The target is a membrane lipoprotein, or possibly one domain of it, from an unclassified Caudoviricetes phage. Its binding site is a largely helical surface of hydrophobic side chains, with an adjoining loop and several polar residues. The binder is a nanobody of 112 residues, numbered sequentially along the chain rather than by an antibody scheme.

Target sequence: MMNKLLILIAALSTPAMAEPVSCDAIGQVAESIMMARQAEQPISKVMALVDGHGMSAVKPLVIEAYKRSSYSTESYQKKAIAEFRNDIELICYEGK

Starting nanobody: EVQLVESGGGLVQAGGSLRLSCVASGITSSGNFMAWYRQPPGNERDWVATILGGLTGYADSVKGRFTVSRDNAKNTLYLQMNSLEPEDTATYYCWDVPNNIWGQGTLVTVSS

In silico complex, binder last:
């Protein structure tokens, strides 16, 4: 988990982006992925969306999101989304 | 209450260009994770491009010819399609992934 997430953070920080990727930007990616998880989108659909050129480095983040539970209530969904985003941002800050 | 409306489709000659738009209506914006799909006549729907935050990704068949982008001020997702080929003929759909909302589609026909 940690090694794959560190690789993801490094890949997202590449100069290929228009601006350097911040931990806030990585957090927004994590938030959006967990929103898809909480909407119960099948993992195969989300993986297909990030399997193309330029996005394969996101796959470990999708896997980590899908290890988490999904919930039926909006308040629990929002908490799960915020917690996942915070966890990923923490890892990002630790690697800086 | 969020709705997606695609536009910009039409008839174009091979080698031409089109820009598709996908306008999100409603107050809630969740445009950080969206995708373009296309459905050729008589075929299954195929993934075309994804935008996720500041990251973009493309299917092999369109890489280098298509560019996905977003204008947050207009709540609009774009697909710039260059060097169009007859094989690009399809109905193009936008998808808001976390909200699981699809647009109605816009038809692109590329003639030789």
């Amino acid at each position: 988990m940690m090694n794959k997430l560190l690789i993801l953070i490094a890949a997202l920080s590449t100069p290929a982006m228009a601006e350097p990727v911040s931990c806030d930007a990585i957090g927004q990616v994590a938030e959006s992925i967990m929103m898809a998880r909480q909407a119960e989108q099948p993992i195969s659909k989300v993986m297909a969306l990030v399997d193309g050129h330029g996005m394969s480095a996101v796959k470990p983040l999708v896997i980590e999101a899908y290890k988490r539970s999904s919930y039926s209530t909006e308040s629990y969904q929002k908490k799960a989304i915020a917690e996942f985003r915070n966890d990923i941002e923490l890892i990002c800050y630790e690697g800086k | 209450e969020v709705q997606l409306v695609e536009s910009g489709g039409g008839l174009v000659q091979a080698g031409g260009s089109l820009r598709l738009s996908c306008v999100a209506s409603g107050i809630t914006s969740s445009g950080n994770f969206m995708a373009w799909y296309r459905q050729p006549p008589g075929n299954e729907r195929d993934w075309v491009a994804t935008i996720l935050g500041g990251l973009t990704g493309y299917a092999d068949s369109v890489k280098g010819r298509f560019t996905v982008s977003r204008d947050n001020a207009k709540n609009t997702l774009y697909l710039q399609m260059n060097s169009l080929e007859p094989e690009d003929t399809a109905t193009y759909y936008c998808w808001d992934v976390p909200n699981n909302i699809w647009g109605q589609g816009t038809l692109v026909t590329v003639s030789s």

All structures and changes in binding described here are computational predictions, not experimental observations.

At the start, binder residues F33, Y37, W47, T50, W95 and V97 gather around target L49. In CDR2, binder L52 lies against target V29, I33 and M55, while CDR3 reaches target M35 and Q41.

The first design combines A35->M and L55->K, and is computed to be strongly unfavorable. The nanobody adopts a different pose. Binder position 35 trades a faint contact with target L49 for one with A57. Binder K55 leaves target L12 and lies against E64, but also near the like charge of K67. With the whole pose changed, neither substitution can be blamed alone.

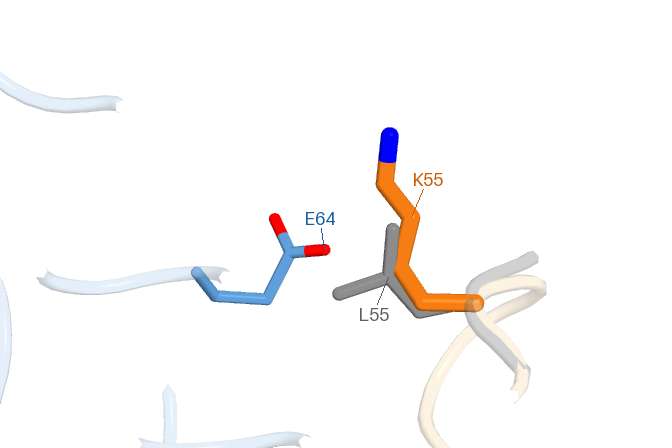
L55->K near target E64, with the old binder laid onto the new pose; the old side chain is gray, the new one orange and target residues blue. These views use one predicted model apiece and draw its polar contacts as dashes; the text counts only contacts that most of the models share.

G53->A with Y58->N is computed to be favorable and becomes the best design so far. Binder G53 had no steady contact, whereas alanine rests against target Q28 and V29, plausibly filling a small space with its methyl group. That gain comes alongside losses: binder position 58 gives up its backbone hydrogen bond to target H53 in this model, binder K63 loses its hydrogen bond to the same residue, and binder L55 slips off target L12.

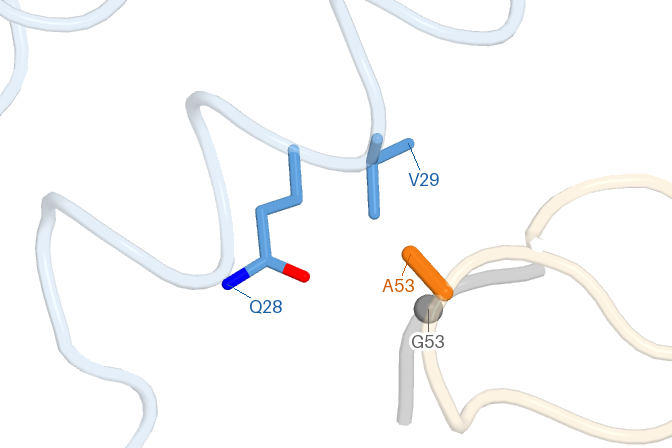
G53->A beside target Q28 and V29.

Next come L52->F and L55->P in CDR2, computed to be very unfavorable. No reliable binding arrangement emerges. Binder L52 had fitted among target V29, I33 and M55, while binder L55 only brushed the surface. A rigid ring may be too bulky for the first site, or proline may distort the loop.

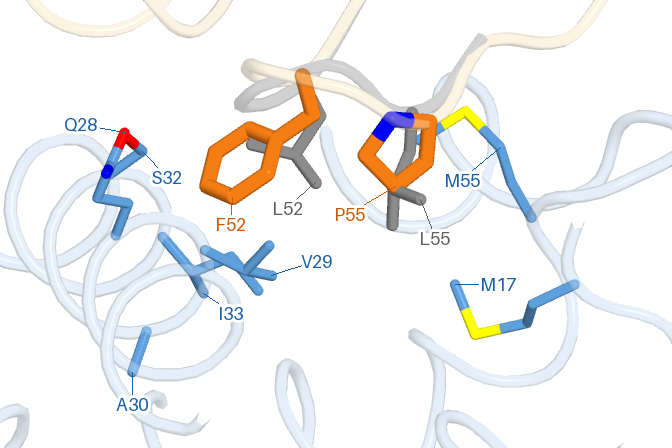
L52->F and L55->P laid onto the earlier pose, near target V29, I33 and M55.

In CDR3, W95->Y and N100->S together give a favorable computed change, and both are carried forward. Binder W95 lay against target Q41, K45 and L49; the tyrosine instead hydrogen-bonds to K45. Binder S100 forms a hydrogen bond to target Q41, which asparagine only grazed, and binder L55 gains contact with target V29. Hydroxyl groups seem to suit this polar edge of the site.

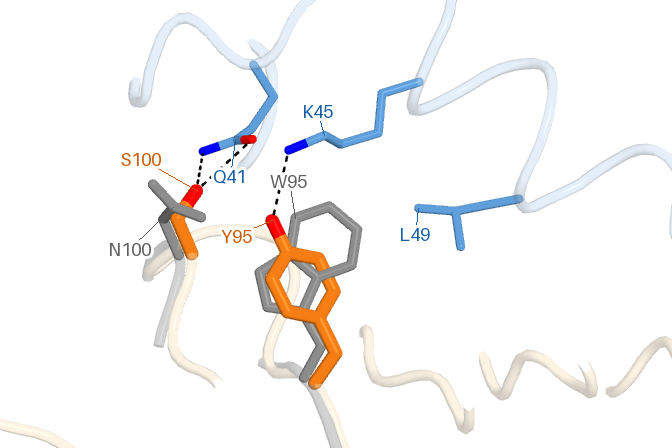
W95->Y and N100->S with target Q41, K45 and L49.

Pairing L55->M with S100->N is computed to be neutral, so the best design so far stands. The binder's methionine keeps leucine's contacts with target L12 and V29 and extends to V58, while binder position 100 loses its hydrogen bond to target Q41. The effects may be small, or may cancel.

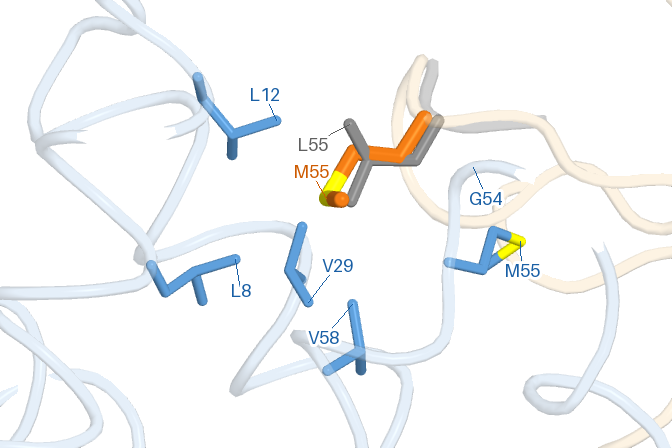
L55->M among target L12, V29 and V58.

N32->L with S100->N also makes no appreciable computed difference and is not kept. Binder position 32, in CDR1, only skims target S32 with either side chain. The bond from binder S100 to target Q41 disappears again, while binder D60 gains one to target H53. A second neutral result suggests that the serine's bond is dispensable.

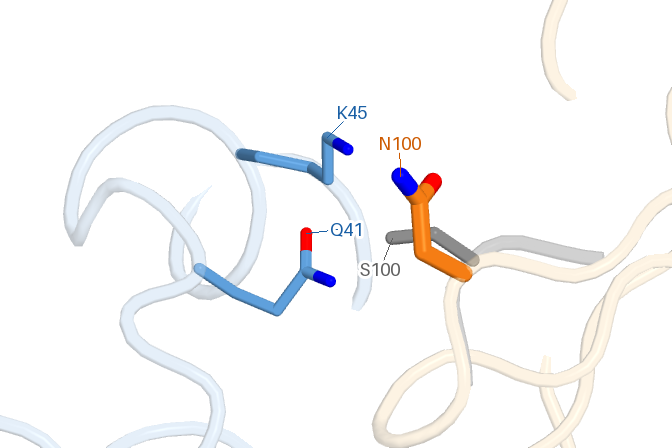
S100->N near target Q41 and K45.

For T50->L with G57->F, the computed effect is strongly unfavorable. The model cannot place the nanobody with confidence. Binder T50 had hydrogen-bonded to the backbone of target L49 and rested against L49 and M55, and binder G57 lay lightly against target H53 and M55. Leucine cannot make that side-chain bond, and both replacements add bulk where room is probably scarce.

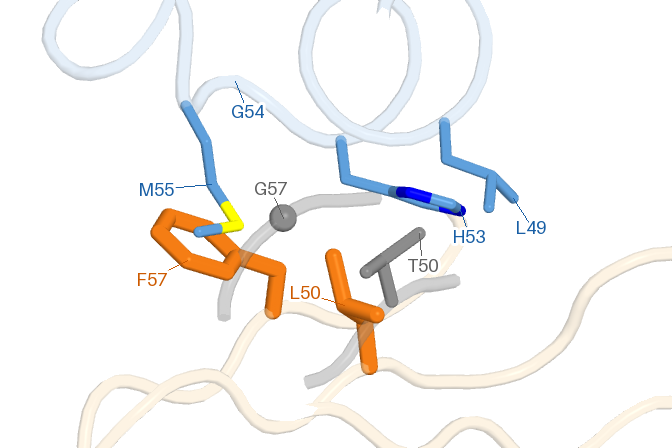
T50->L and G57->F near target L49, H53, G54 and M55.

G54->T and L55->M leave the computed binding about the same and are set aside. Binder T54 reaches target A25, where glycine had no steady contact. The methionine adds target M55 and V58 to leucine's contacts, and binder L52 picks up target S32. More contact does not necessarily improve a prediction.

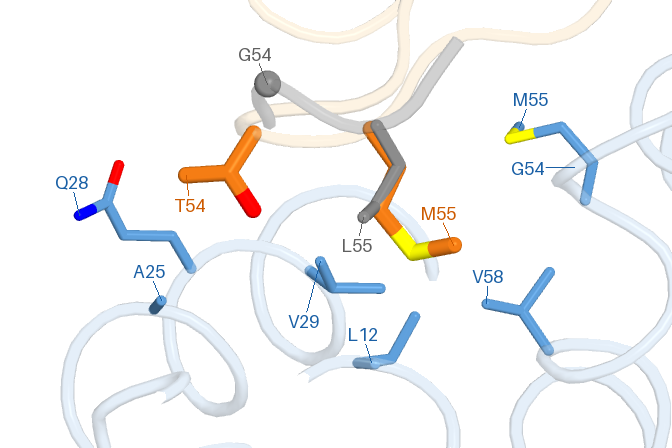
G54->T and L55->M near target L12, A25, V29 and V58.

A large unfavorable change is computed for G57->K with P98->L. The pose shifts. Binder K57 presses against target G54 and M55, and binder position 98 exchanges target M35 for A36 and a backbone hydrogen bond to Q41. Binder F33 moves toward target H53, losing S32, A36 and V46. The new contacts apparently cannot repay the displacement of this ring.

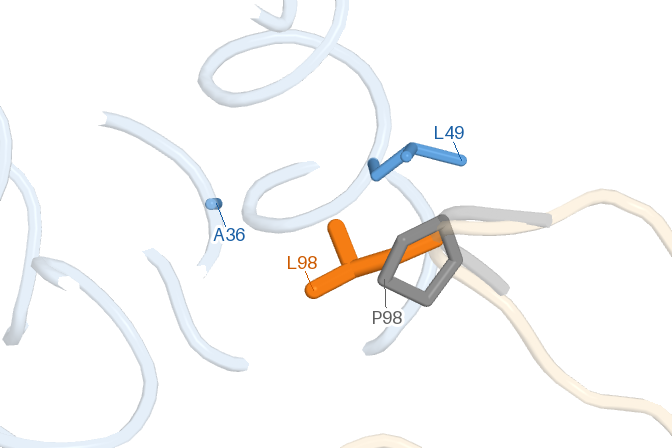
P98->L near target A36 and L49, with the old binder laid onto the new pose.

The design with T56->S and G57->R is computed to be highly unfavorable. Binder position 56 has only faint contacts before and after. Binder R57 goes far beyond glycine's light touch, hydrogen-bonding to the backbone of target A48 and L49 and lying against G52, H53 and M55. However, binder W47 loses target L49 and G52, and binder K63 loses target H53. The arginine may be wedging the framework away.

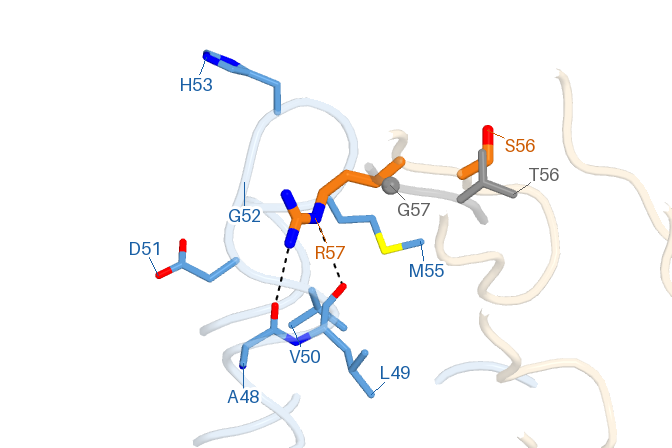
T56->S and G57->R beside target A48, L49, G52, H53 and M55.

T50->A with N58->V is computed to be unfavorable. Binder A50 loses threonine's hydrogen bond to the backbone of target L49 and hardly reaches L49 or M55, and binder F33 loses target A36. Binder N58 has its backbone bond to target H53 in the best design so far, and valine retains it. Position 50 is therefore the likelier cause, though it is not tested alone.

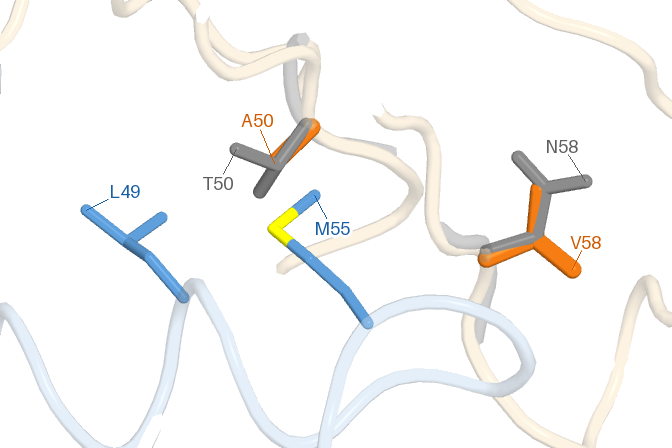
T50->A and N58->V with target L49 and M55.

Combining F33->N and L55->P gives a strongly unfavorable computed result, with no dependable model of the complex. Binder F33 had spanned target S32, A36, V46 and L49, a mostly nonpolar patch that a small amide would cover poorly. Proline also replaces the binder leucine that touched target L12 and V29, so either substitution could be responsible.

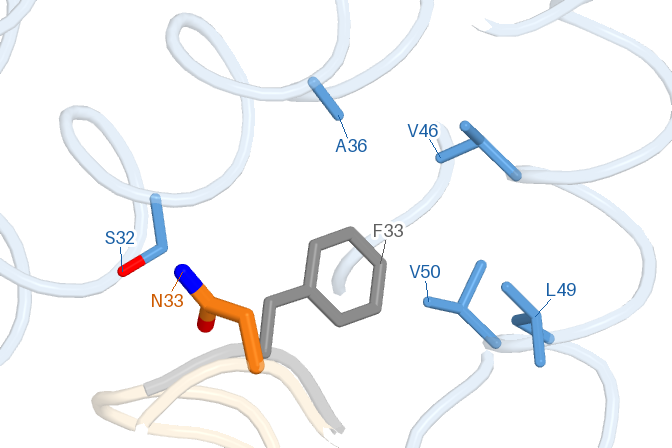
F33->N laid onto the earlier pose, near target S32, A36, V46 and L49.

F33->I with V97->P is likewise computed to be very unfavorable, and the pose is again uncertain. Isoleucine is hydrophobic but lacks the broad face of binder F33. Binder V97 had touched target L49 and hydrogen-bonded through its backbone to Q41. Proline has no amide hydrogen and restricts the backbone, which could disrupt that arrangement.

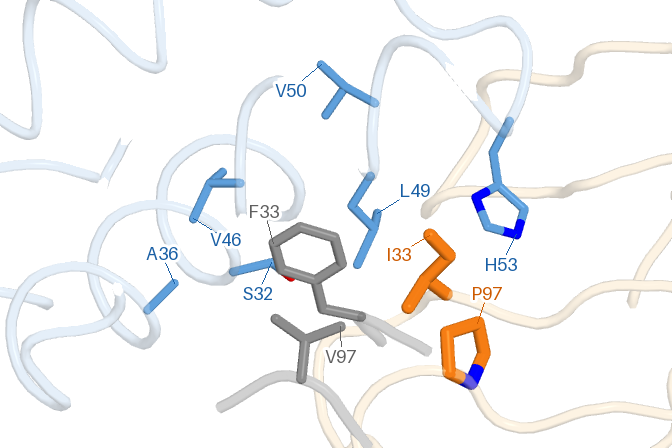
F33->I and V97->P near target S32, A36, V46 and L49.

With L55->F and G57->E, the computed change is unfavorable. Binder F55 keeps target L12 and V29 and adds V21. Binder E57 lies against target G52 and M55 and hydrogen-bonds to the backbone of G54. As with arginine, though, binder W47 and K63 lose their target contacts. Seeing this with both charges suggests that bulk at position 57 is the problem.

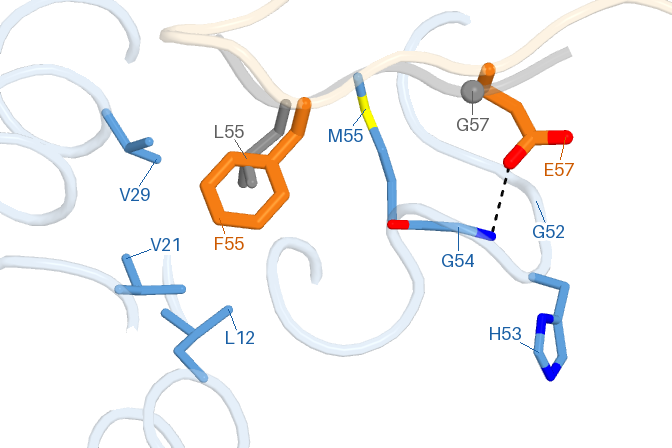
L55->F and G57->E near target L12, V21, V29, G52, G54 and M55.

Two conservative substitutions, L55->I and Y95->F, are computed to be unfavorable together. Binder I55 moves from target L12 and V29 to M55 and V58. Binder F95 still touches target K45, but without a hydroxyl it cannot hydrogen-bond there. Either change may contribute.

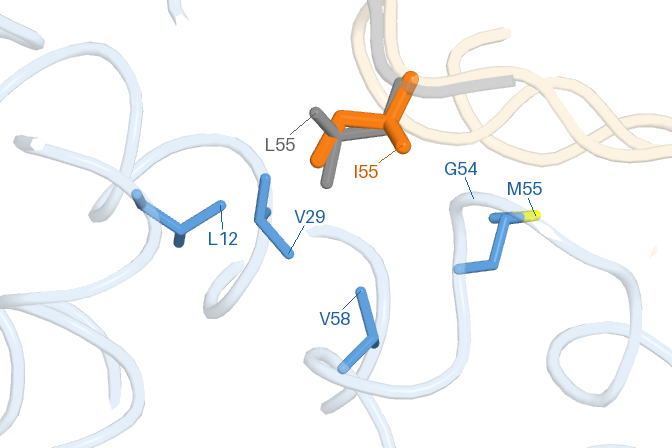
L55->I near target L12, V29, M55 and V58.

For L55->G with Y95->G, the computed outcome is strongly unfavorable, and no credible pose is found. The binder gives up both the leucine against target L12 and V29 and the tyrosine bonded to target K45. Glycine may also loosen both loops.

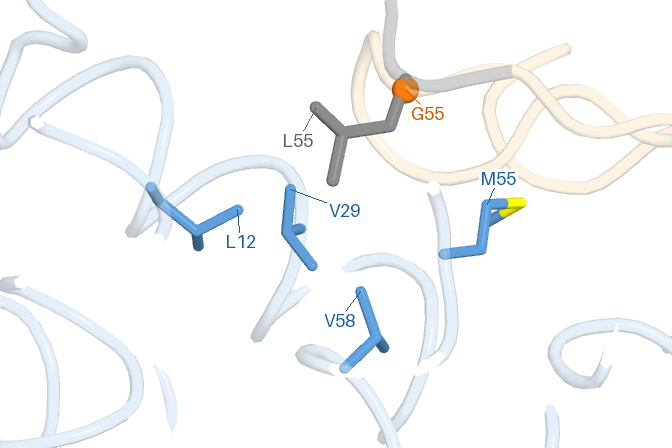
L55->G laid onto the earlier pose, near target L12, V29, M55 and V58.

G31->S with S100->N is computed to be favorable, and both are kept. Binder position 31 has no steady target contact before or after, and binder N100 only grazes target Q41 and K45 where serine had a hydrogen bond to Q41. The contacts do not explain the gain. Serine might steady CDR1, but that is conjecture.

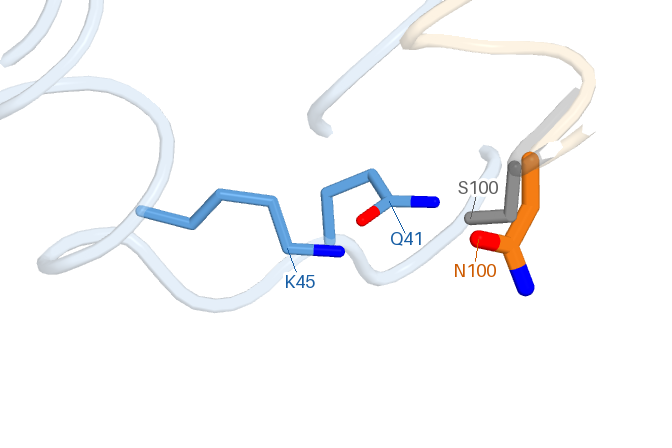
S100->N beside target Q41 and K45.

This design is the best overall. It carries G31->S, G53->A, Y58->N and W95->Y, with position 100 back to asparagine. Its predicted interface is confident, and it is computed to be far more favorable than the start.

Final nanobody: EVQLVESGGGLVQAGGSLRLSCVASGITSSSNFMAWYRQPPGNERDWVATILAGLTGNADSVKGRFTVSRDNAKNTLYLQMNSLEPEDTATYYCYDVPNNIWGQGTLVTVSS

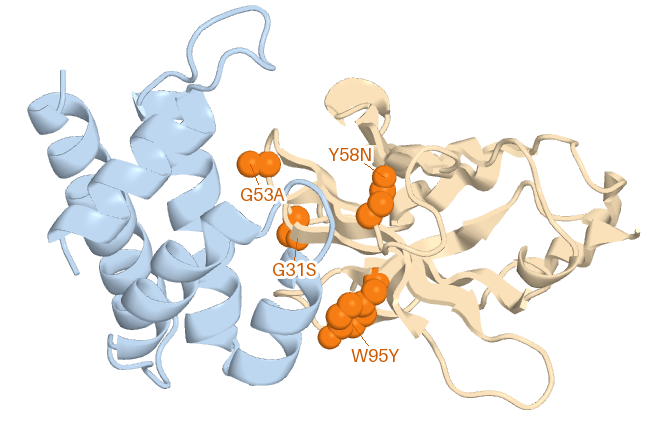
The final complex, with the target pale blue, the binder pale orange and side chains that differ from the start as orange spheres.

The predictions favor a binder that encloses target L49, using aromatic F33, Y37 and W47, with V97 alongside and a small hydrogen-bonding threonine at position 50. On the neighboring patch around target V29, they favor leucine at binder position 52, alanine at 53, and leucine or methionine at 55. At the edges, binder Y95 offers a hydroxyl to target K45, P98 rests on target M35 and A36, and the backbones of V97 and N58 bond to target Q41 and H53, respectively. Binder positions 32, 54 and 100 appear tolerant.

Because substitutions come in pairs, the cautions are inferences. The predictions argue against replacing binder G57 with a large side chain, removing the ring at 33 or the hydroxyl at 50 or 95, and placing proline at 55 or 97. New hydrogen bonds are not expected to help when they displace the contacts around target L49.